Target, the chi subunit of bacterial DNA polymerase III: MSDITFYVLPTASQHERYVFTCKLIEKAYRTGVFCYVLTDDNAQSQRIDDLLWTFRAGSFIPHQIYVGEAPAIPQVLIGTLPPPKDWQNTVLNLSSNCTTANRVLEILDNSEATKATGRQRYRQYKDAGHELTTHKM

Starting antibody Fv: VH: QVQLQQSGPELVKPGASVKISCKASGYDFTKNNMNWVKQRPGQGLEWIGRIIIKPGVTNYSEKFKGKATLTADKSSSTAYMHLSSLTSVDSAVYFCARISDDQNPASPFSYWGQGTSVTVSS VL: DILLTQSPAILSVSPGERVSLSCRASQSVLLYLHWYQQRTNGSPRPLIKYASQLVSGIPSRFSGSGSGTDFTLNINSVESEDIADYFCQQARQLPLTFGAGTKLELK

Co-folded model of the target and the binder:
Amino acid sequence: MSDITFYVLPTASQHERYVFTCKLIEKAYRTGVFCYVLTDDNAQSQRIDDLLWTFRAGSFIPHQIYVGEAPAIPQVLIGTLPPPKDWQNTVLNLSSNCTTANRVLEILDNSEATKATGRQRYRQYKDAGHELTTHKM
Amino acid sequence: QVQLQQSGPELVKPGASVKISCKASGYDFTKNNMNWVKQRPGQGLEWIGRIIIKPGVTNYSEKFKGKATLTADKSSSTAYMHLSSLTSVDSAVYFCARISDDQNPASPFSYWGQGTSVTVSS
Amino acid sequence: DILLTQSPAILSVSPGERVSLSCRASQSVLLYLHWYQQRTNGSPRPLIKYASQLVSGIPSRFSGSGSGTDFTLNINSVESEDIADYFCQQARQLPLTFGAGTKLELK
Repeated sequence: MSDITFYVLPTASQHERYVFTCKLIEKAYRTGVFCYVLTDDNAQSQRIDDLLWTFRAGSFIPHQIYVGEAPAIPQVLIGTLPPPKDWQNTVLNLSSNCTTANRVLEILDNSEATKATGRQRYRQYKDAGHELTTHKM
Repeated sequence: QVQLQQSGPELVKPGASVKISCKASGYDFTKNNMNWVKQRPGQGLEWIGRIIIKPGVTNYSEKFKGKATLTADKSSSTAYMHLSSLTSVDSAVYFCARISDDQNPASPFSYWGQGTSVTVSS
Repeated sequence: DILLTQSPAILSVSPGERVSLSCRASQSVLLYLHWYQQRTNGSPRPLIKYASQLVSGIPSRFSGSGSGTDFTLNINSVESEDIADYFCQQARQLPLTFGAGTKLELK
């Protein structure tokens, strides 16, 4: 059973959705938690990777794109593959597919496409018996 | 092979400015960042700041805000550091340095320029 | 800013001795600590990355340990070419910071 939290943003802006994702990653990093960011494709992964360098003045978050071999040291990972063993504590899900972890953070913008797939994942998590929390931002 | 070649020594008067260059070769300059480090004689190393080349975004140590300005010329693969309003405490060797892994900002500085000596004297 | 305190400031040794250099951080840097060597008139070079990983091409007599706030660089049998300054550097957050260094010299 996973702890699933949905963040529903008031904006339809993809950029603002990704900036919010980076802010959550930074909050976790400040406490020593290294998130895995699950994406649908390489372009989405690259957008998050690029943004982590620059999204906030003064930010400095060790990160890399995951392509199947887990690094020897903790850092934020971004990828289309399932998170490796030691990155299953906190997963930020930007993908269209459900995932499992101790904690799953679903980040939704207000666009119809994102909301539609988000509603589908919400139903799937609920039907599977996961604990769901929703934050309308 | 990664190489960082810095401009030569500078001898300047107080109040003047200098611009130090760092020419990079052996890698894709635009896919990386460049860091600058100060070393006074017999003293440790101080991180001045970095420039993330592709977007042109800079980060500075608070101590060097207003003193140093970092720029880059992508067409010539050259990073620059401008130091303004020089005083005796600015006399030092200045290094450019690149991280070892352009995918991870926390990787060590594996590639260093040879250093540029700046001497401020009246 | 994260302050790195290195001790001792100067360490005098004979060839063949085992030495340990200390670096302590004012707050946790997790594993994000690197060690550098700088010979006279030279540029720094990394020896140990991420607290304990030996950098490619560095002799195996160098090793590192620690996490969080307390870190150690070891040289298990000092050679004359190891006479240099040694610096730790944190990569946990900006601004990046260095320790003041340990000077390793011959007895």

The site comprised helix residues Q46, D50, W53 and T54, strand residues H63 and Q64, and loop residues F34, F60, I61, P62 and A72 through Q75. Binder residues carry the prefix H: (heavy) or L: (light) and are numbered sequentially along each chain; unprefixed residues are the target's. All structures and binding effects were computed, and none was tested by experiment.

At the start, CDR-H2 lay against W53 and T54, CDR-H3 reached from W53 across F60 and P62 to Q75, and the light chain covered F60, F34, I73 and the Y29 region. This design was the first running best.

Step 1 combined L:Y32A and L:L94F. The short version: likely far worse binding. L:Y32, in CDR-L1, had rested against F34, P62 and I73 and hydrogen-bonded to the P74 backbone, while L:L94, in CDR-L3, had met G58 and F60. The variant could not be placed reliably on the target. Alanine lacks tyrosine's ring and hydroxyl, and phenylalanine may have crowded F60, but the two effects could not be separated.

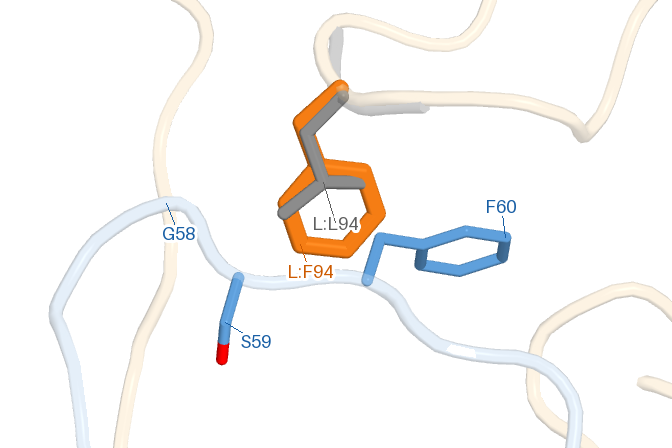
L:L94F near G58, S59 and F60, with the variant overlaid on the earlier pose, the old side chain gray, the new one orange and target residues blue. Dashes in these pictures mark polar contacts in a single prediction; only those that persist from model to model count as bonds in the text.

Step 2 paired H:N33Y with H:A106R. With these swaps, predicted binding came out much weaker than for the running best. H:N33, in CDR-H1, had only grazed W53, and H:A106, in CDR-H3, had sat against F60 and P62. No dependable binding mode emerged. Both swaps added bulk, and a long, charged arginine seemed a poor match for that nonpolar patch, though the tyrosine could also have been responsible.

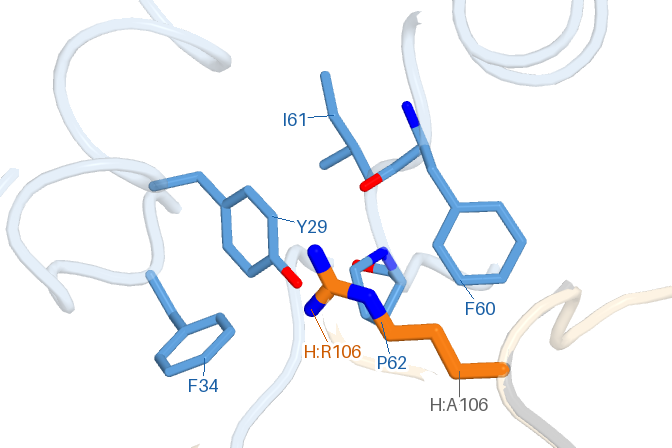
H:A106R overlaid on the earlier pose, with Y29, F34, F60, I61 and P62.

Step 3 introduced H:P105S and L:Y32I, and affinity was expected to fall sharply. H:P105 had nestled among W53, F60, P62 and H63. Serine offers less nonpolar surface and a looser backbone, while isoleucine at L:32 cannot make the side-chain hydrogen bond to P74. Either might explain why the model found no convincing placement.

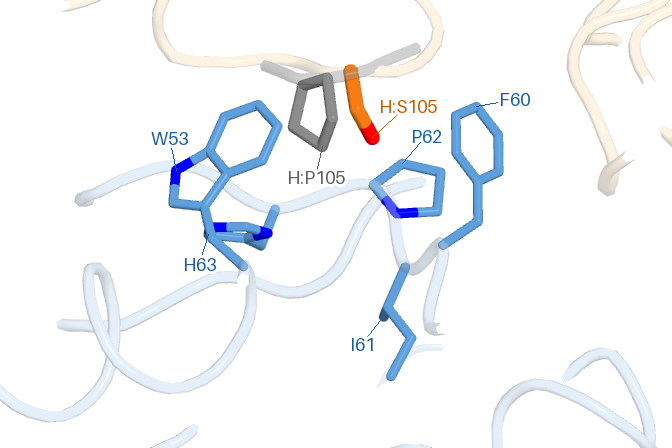
H:P105S beside W53, F60, I61, P62 and H63.

Step 4 tried H:P105G and L:Y32H. The variant looked, in the model, like a far worse binder than the running best, and its position was again uncertain. Glycine removed the proline ring from the middle of the site and probably made CDR-H3 more flexible. Histidine kept an aromatic ring, but one perhaps too short to reach the P74 backbone.

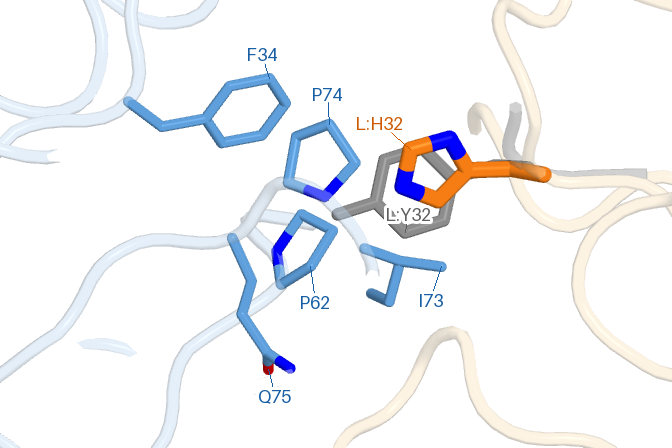
L:Y32H with F34, P62, I73, P74 and Q75.

Step 5 made three swaps, H:I52F, L:Y32W and L:Y50S. Predicted status: affinity greatly diminished versus the running best. H:I52, in CDR-H2, had leaned on W53, and L:Y50, in CDR-L2, on I73. With no trustworthy pose, the cause stayed open. The larger rings at H:52 and L:32 may not have fitted, and serine probably left I73 less covered.

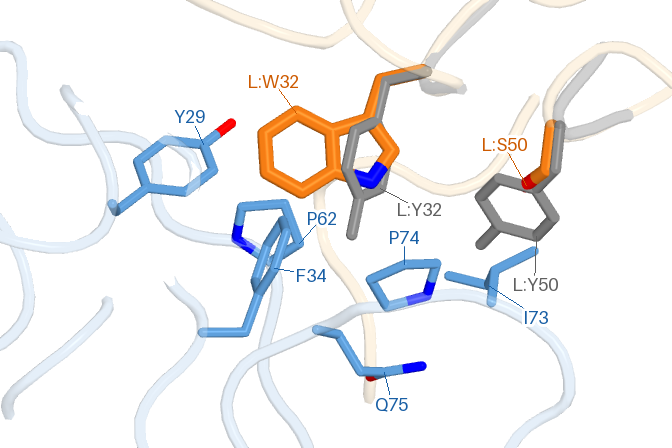
L:Y32W and L:Y50S overlaid on the earlier pose, with Y29, F34, P62, I73, P74 and Q75.

Step 6 joined H:I99L to L:R92P. In short, binding was likely worse. L:R92, in CDR-L3, had lain against Y29 and hydrogen-bonded to Y29 and the R30 backbone; proline met F60 and P62 instead. Leucine at H:99, in CDR-H3, firmed up a faint contact with W53. Elsewhere, H:K54 formed a salt bridge with D50, H:R50 bonded to the S59 backbone and L:Q93 reached F60, but H:P105 and H:A106 lost F60 and L:L30 lost F34. Proline may have displaced CDR-H3 from F60, although its effect was not isolated.

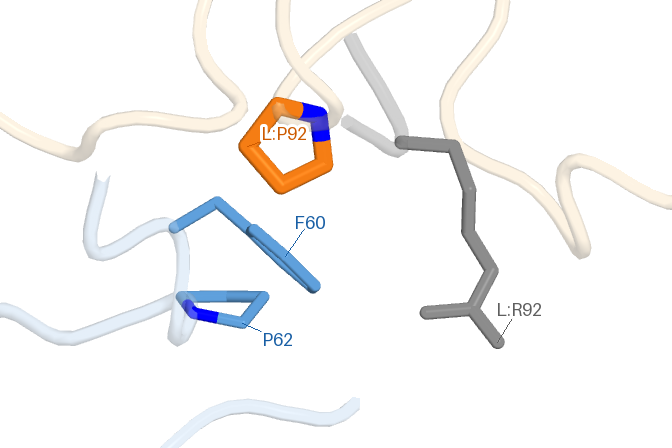
L:R92P with F60 and P62, the old binder overlaid on the new pose.

Step 7 brought in H:I53P, H:P55A and L:R92G. Modelled binding came out weaker than for the running best. In CDR-H2, H:53 had no lasting target contact before or after, and H:55 stayed at the fringe of T54. Glycine at L:92 gave up the arginine's hydrogen bonds and only skimmed Y29 and F60. The light chain lost contacts with F34 and G58, while the heavy chain gained them with W53, D50 and the A57 backbone. Moving prolines and adding a glycine may have altered the loop shapes, but the contacts singled out no cause.

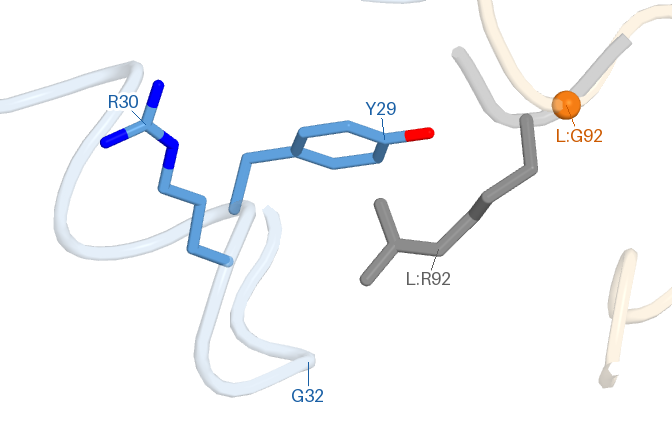
L:R92G near Y29, R30 and G32.

Step 8 combined L:Y32R and L:R92K, and affinity was predicted to decrease steeply. The model could not settle on a complex. Lysine kept the charge at L:92, whereas arginine at L:32 put a flexible cation where a ring had met F34, P62 and I73. Every variant lacking L:Y32 had now fared very badly, which suggested that the tyrosine mattered, although it was never swapped alone.

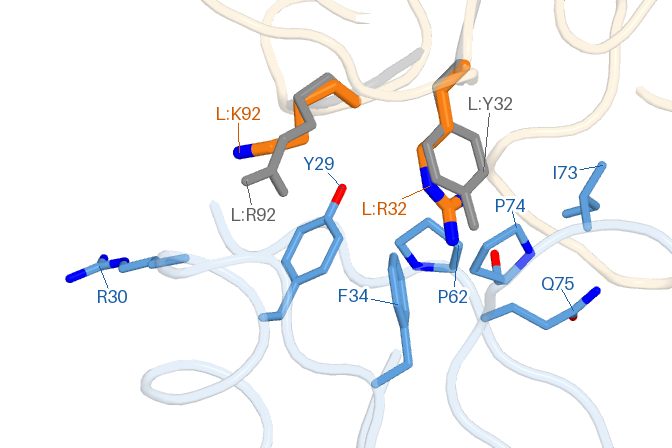
L:Y32R and L:R92K overlaid on the earlier pose, with Y29, R30, F34, P62, I73, P74 and Q75.

Step 9 tested H:R50M, H:V57S and H:A106I. This looked like a worse binder than the running best in the prediction. In CDR-H2, methionine preserved the contact with W53, but serine loosened the one valine had made with T54. Isoleucine at H:106 kept P62 and lost F60. H:N33 and H:I99 closed on W53 and H:N104 bonded to the H63 backbone, while the light chain slipped from F34 and L:Y32 from I73. Thinner nonpolar coverage of T54 and I73 may have contributed.

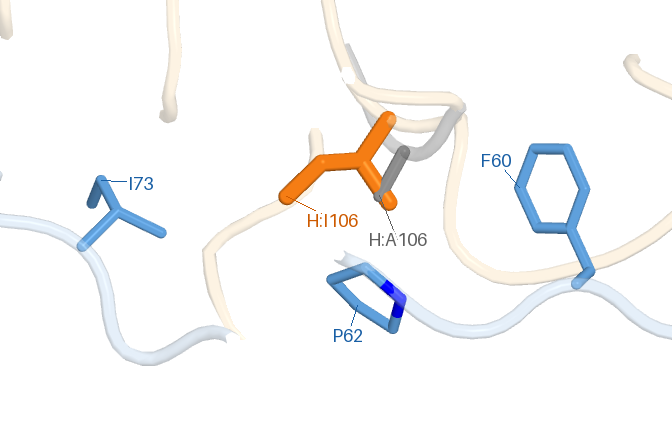
H:A106I with F60, P62 and I73.

Step 10 paired H:N104S with L:R92S. Predicted status: affinity improved over the running best. Serine at H:104, in CDR-H3, kept the asparagine's hydrogen bond to Q75 and added one to the H63 backbone, suggesting that a short hydroxyl side chain fitted well between them. Serine at L:92 merely brushed Y29 and F60, so the arginine's bonds were evidently dispensable in this combination. H:N33 and H:I99 gained contact with W53 and L:L31 with I73, while H:A106 lost F60 and L:L30 and L:Y32 lost F34. Neither swap could be credited alone, and both were carried forward.

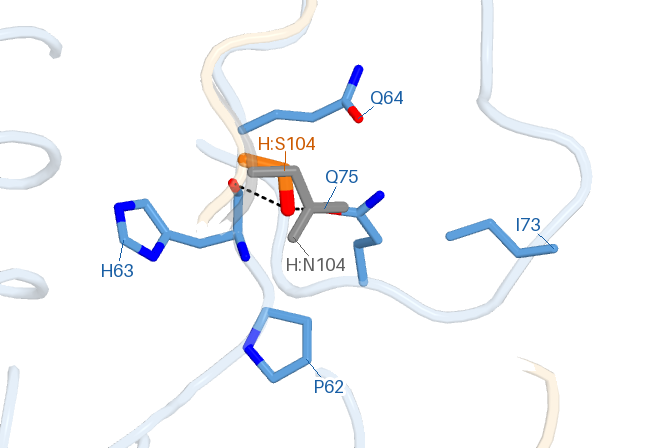
H:N104S among P62, H63, Q64, I73 and Q75.

Step 11 was the single swap H:A106T. The short version: likely better binding. Threonine retained alanine's contact with P62 and added a hydrogen bond to Q75. Its methyl and hydroxyl groups plausibly suited this boundary between nonpolar and polar surface, offering a compact polar group that the earlier isoleucine and arginine lacked. The variant became the running best.

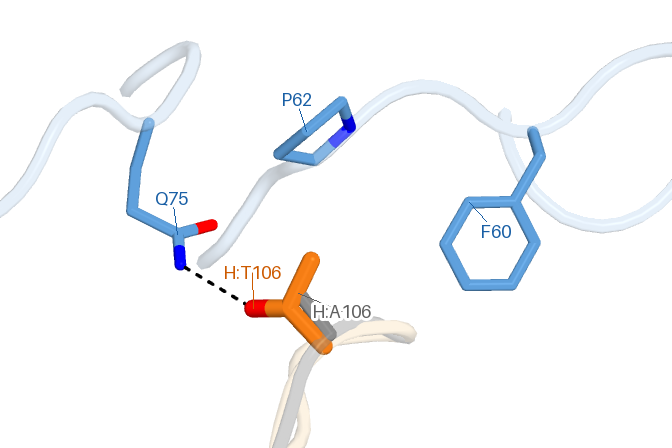
H:A106T with F60, P62 and Q75.

Step 12 introduced H:S104D and L:Y50S. With these, computed binding came out far weaker than for the running best, and no reliable pose was found. Aspartate ordinarily cannot donate hydrogen bonds as serine can, and its charge would be costly to bury near H63 and Q75. Serine at L:50 removed the ring that had covered I73, as in step 5. Either swap could have been enough.

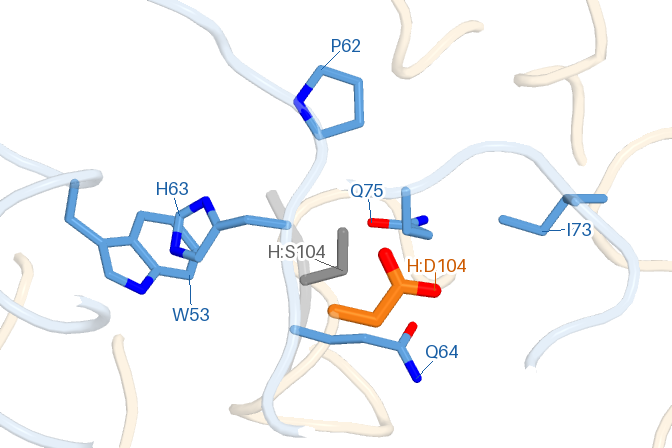
H:S104D overlaid on the earlier pose, with W53, P62, H63, Q64, I73 and Q75.

Step 13 changed only H:N33L, and affinity was expected to stay about the same. Leucine settled against W53, which the asparagine only grazed in the running best's model. The closer contact brought no evident benefit, perhaps because other binder residues already surrounded W53. The swap was not kept.

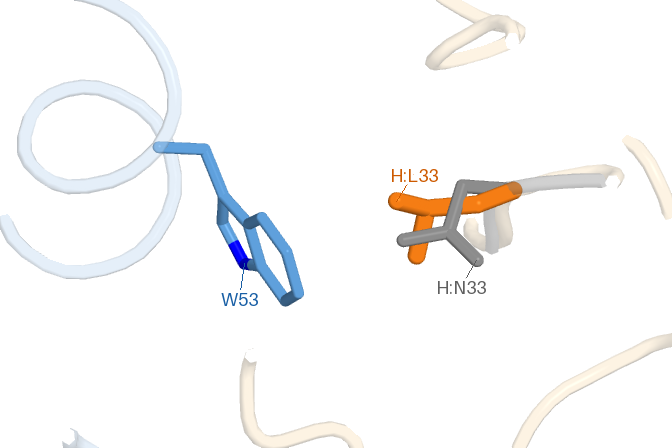
H:N33L beside W53.

Step 14 combined H:N33P, H:P55A and L:S92A. The modelled variant looked like a better binder than the running best. Proline at H:33 rested against W53, while the alanines, like their predecessors, stayed marginal at T54 and F60 respectively. H:K54 drew closer to D50, and H:T106 gained contact with F60. Since leucine had also reached W53 without benefit, loop shape may have mattered more than that contact. No swap was isolated, and all three were kept.

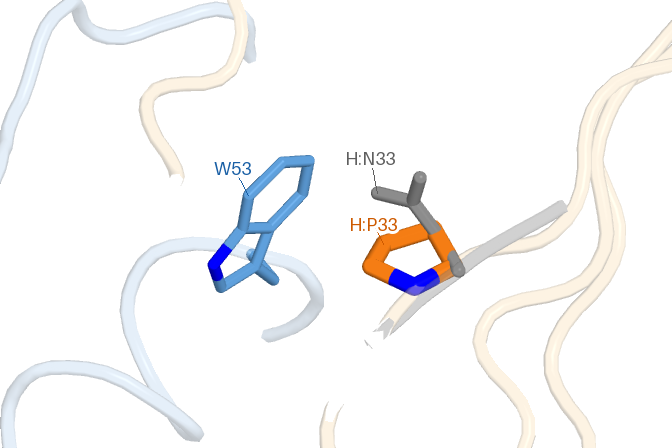
H:N33P beside W53.

The step 14 design was the best overall, with a confidently modelled interface and far better predicted binding than the start. It carried H:N33P, H:P55A, H:N104S, H:A106T and L:R92A.

Final sequences: VH: QVQLQQSGPELVKPGASVKISCKASGYDFTKNPMNWVKQRPGQGLEWIGRIIIKAGVTNYSEKFKGKATLTADKSSSTAYMHLSSLTSVDSAVYFCARISDDQSPTSPFSYWGQGTSVTVSS VL: DILLTQSPAILSVSPGERVSLSCRASQSVLLYLHWYQQRTNGSPRPLIKYASQLVSGIPSRFSGSGSGTDFTLNINSVESEDIADYFCQQAAQLPLTFGAGTKLELK

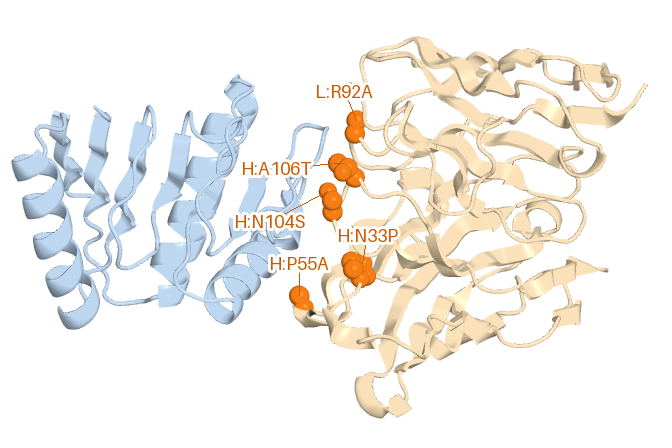
The whole final complex, with the target pale blue, the binder pale orange and side chains that differ from the start as orange spheres.

Overall, the predictions favored nonpolar coverage of W53, F60, P62 and I73, edged by hydrogen bonds. H:P105 sat centrally against W53, F60 and H63. H:P33, H:R50, H:I52 and H:I99 also surrounded W53, with H:V57 on T54 and H:K54 pairing its positive charge with D50. L:L94 and L:L96 covered F60, L:L31 and L:Y50 covered I73, and L:Y32 supplied a ring for P62 and a hydrogen bond to P74.

Small hydroxyl side chains were favored at H:104 and H:106, facing the H63 backbone and Q75, and the threonine was the only gain shown in isolation. Serine or alanine sufficed at L:92, and close contacts with Y29 and F34 were not required. The predictions argued against replacing L:Y32, L:Y50 or H:P105, placing charge at H:104 or H:106, and using proline or glycine at L:92, although each of these warnings came from combined swaps.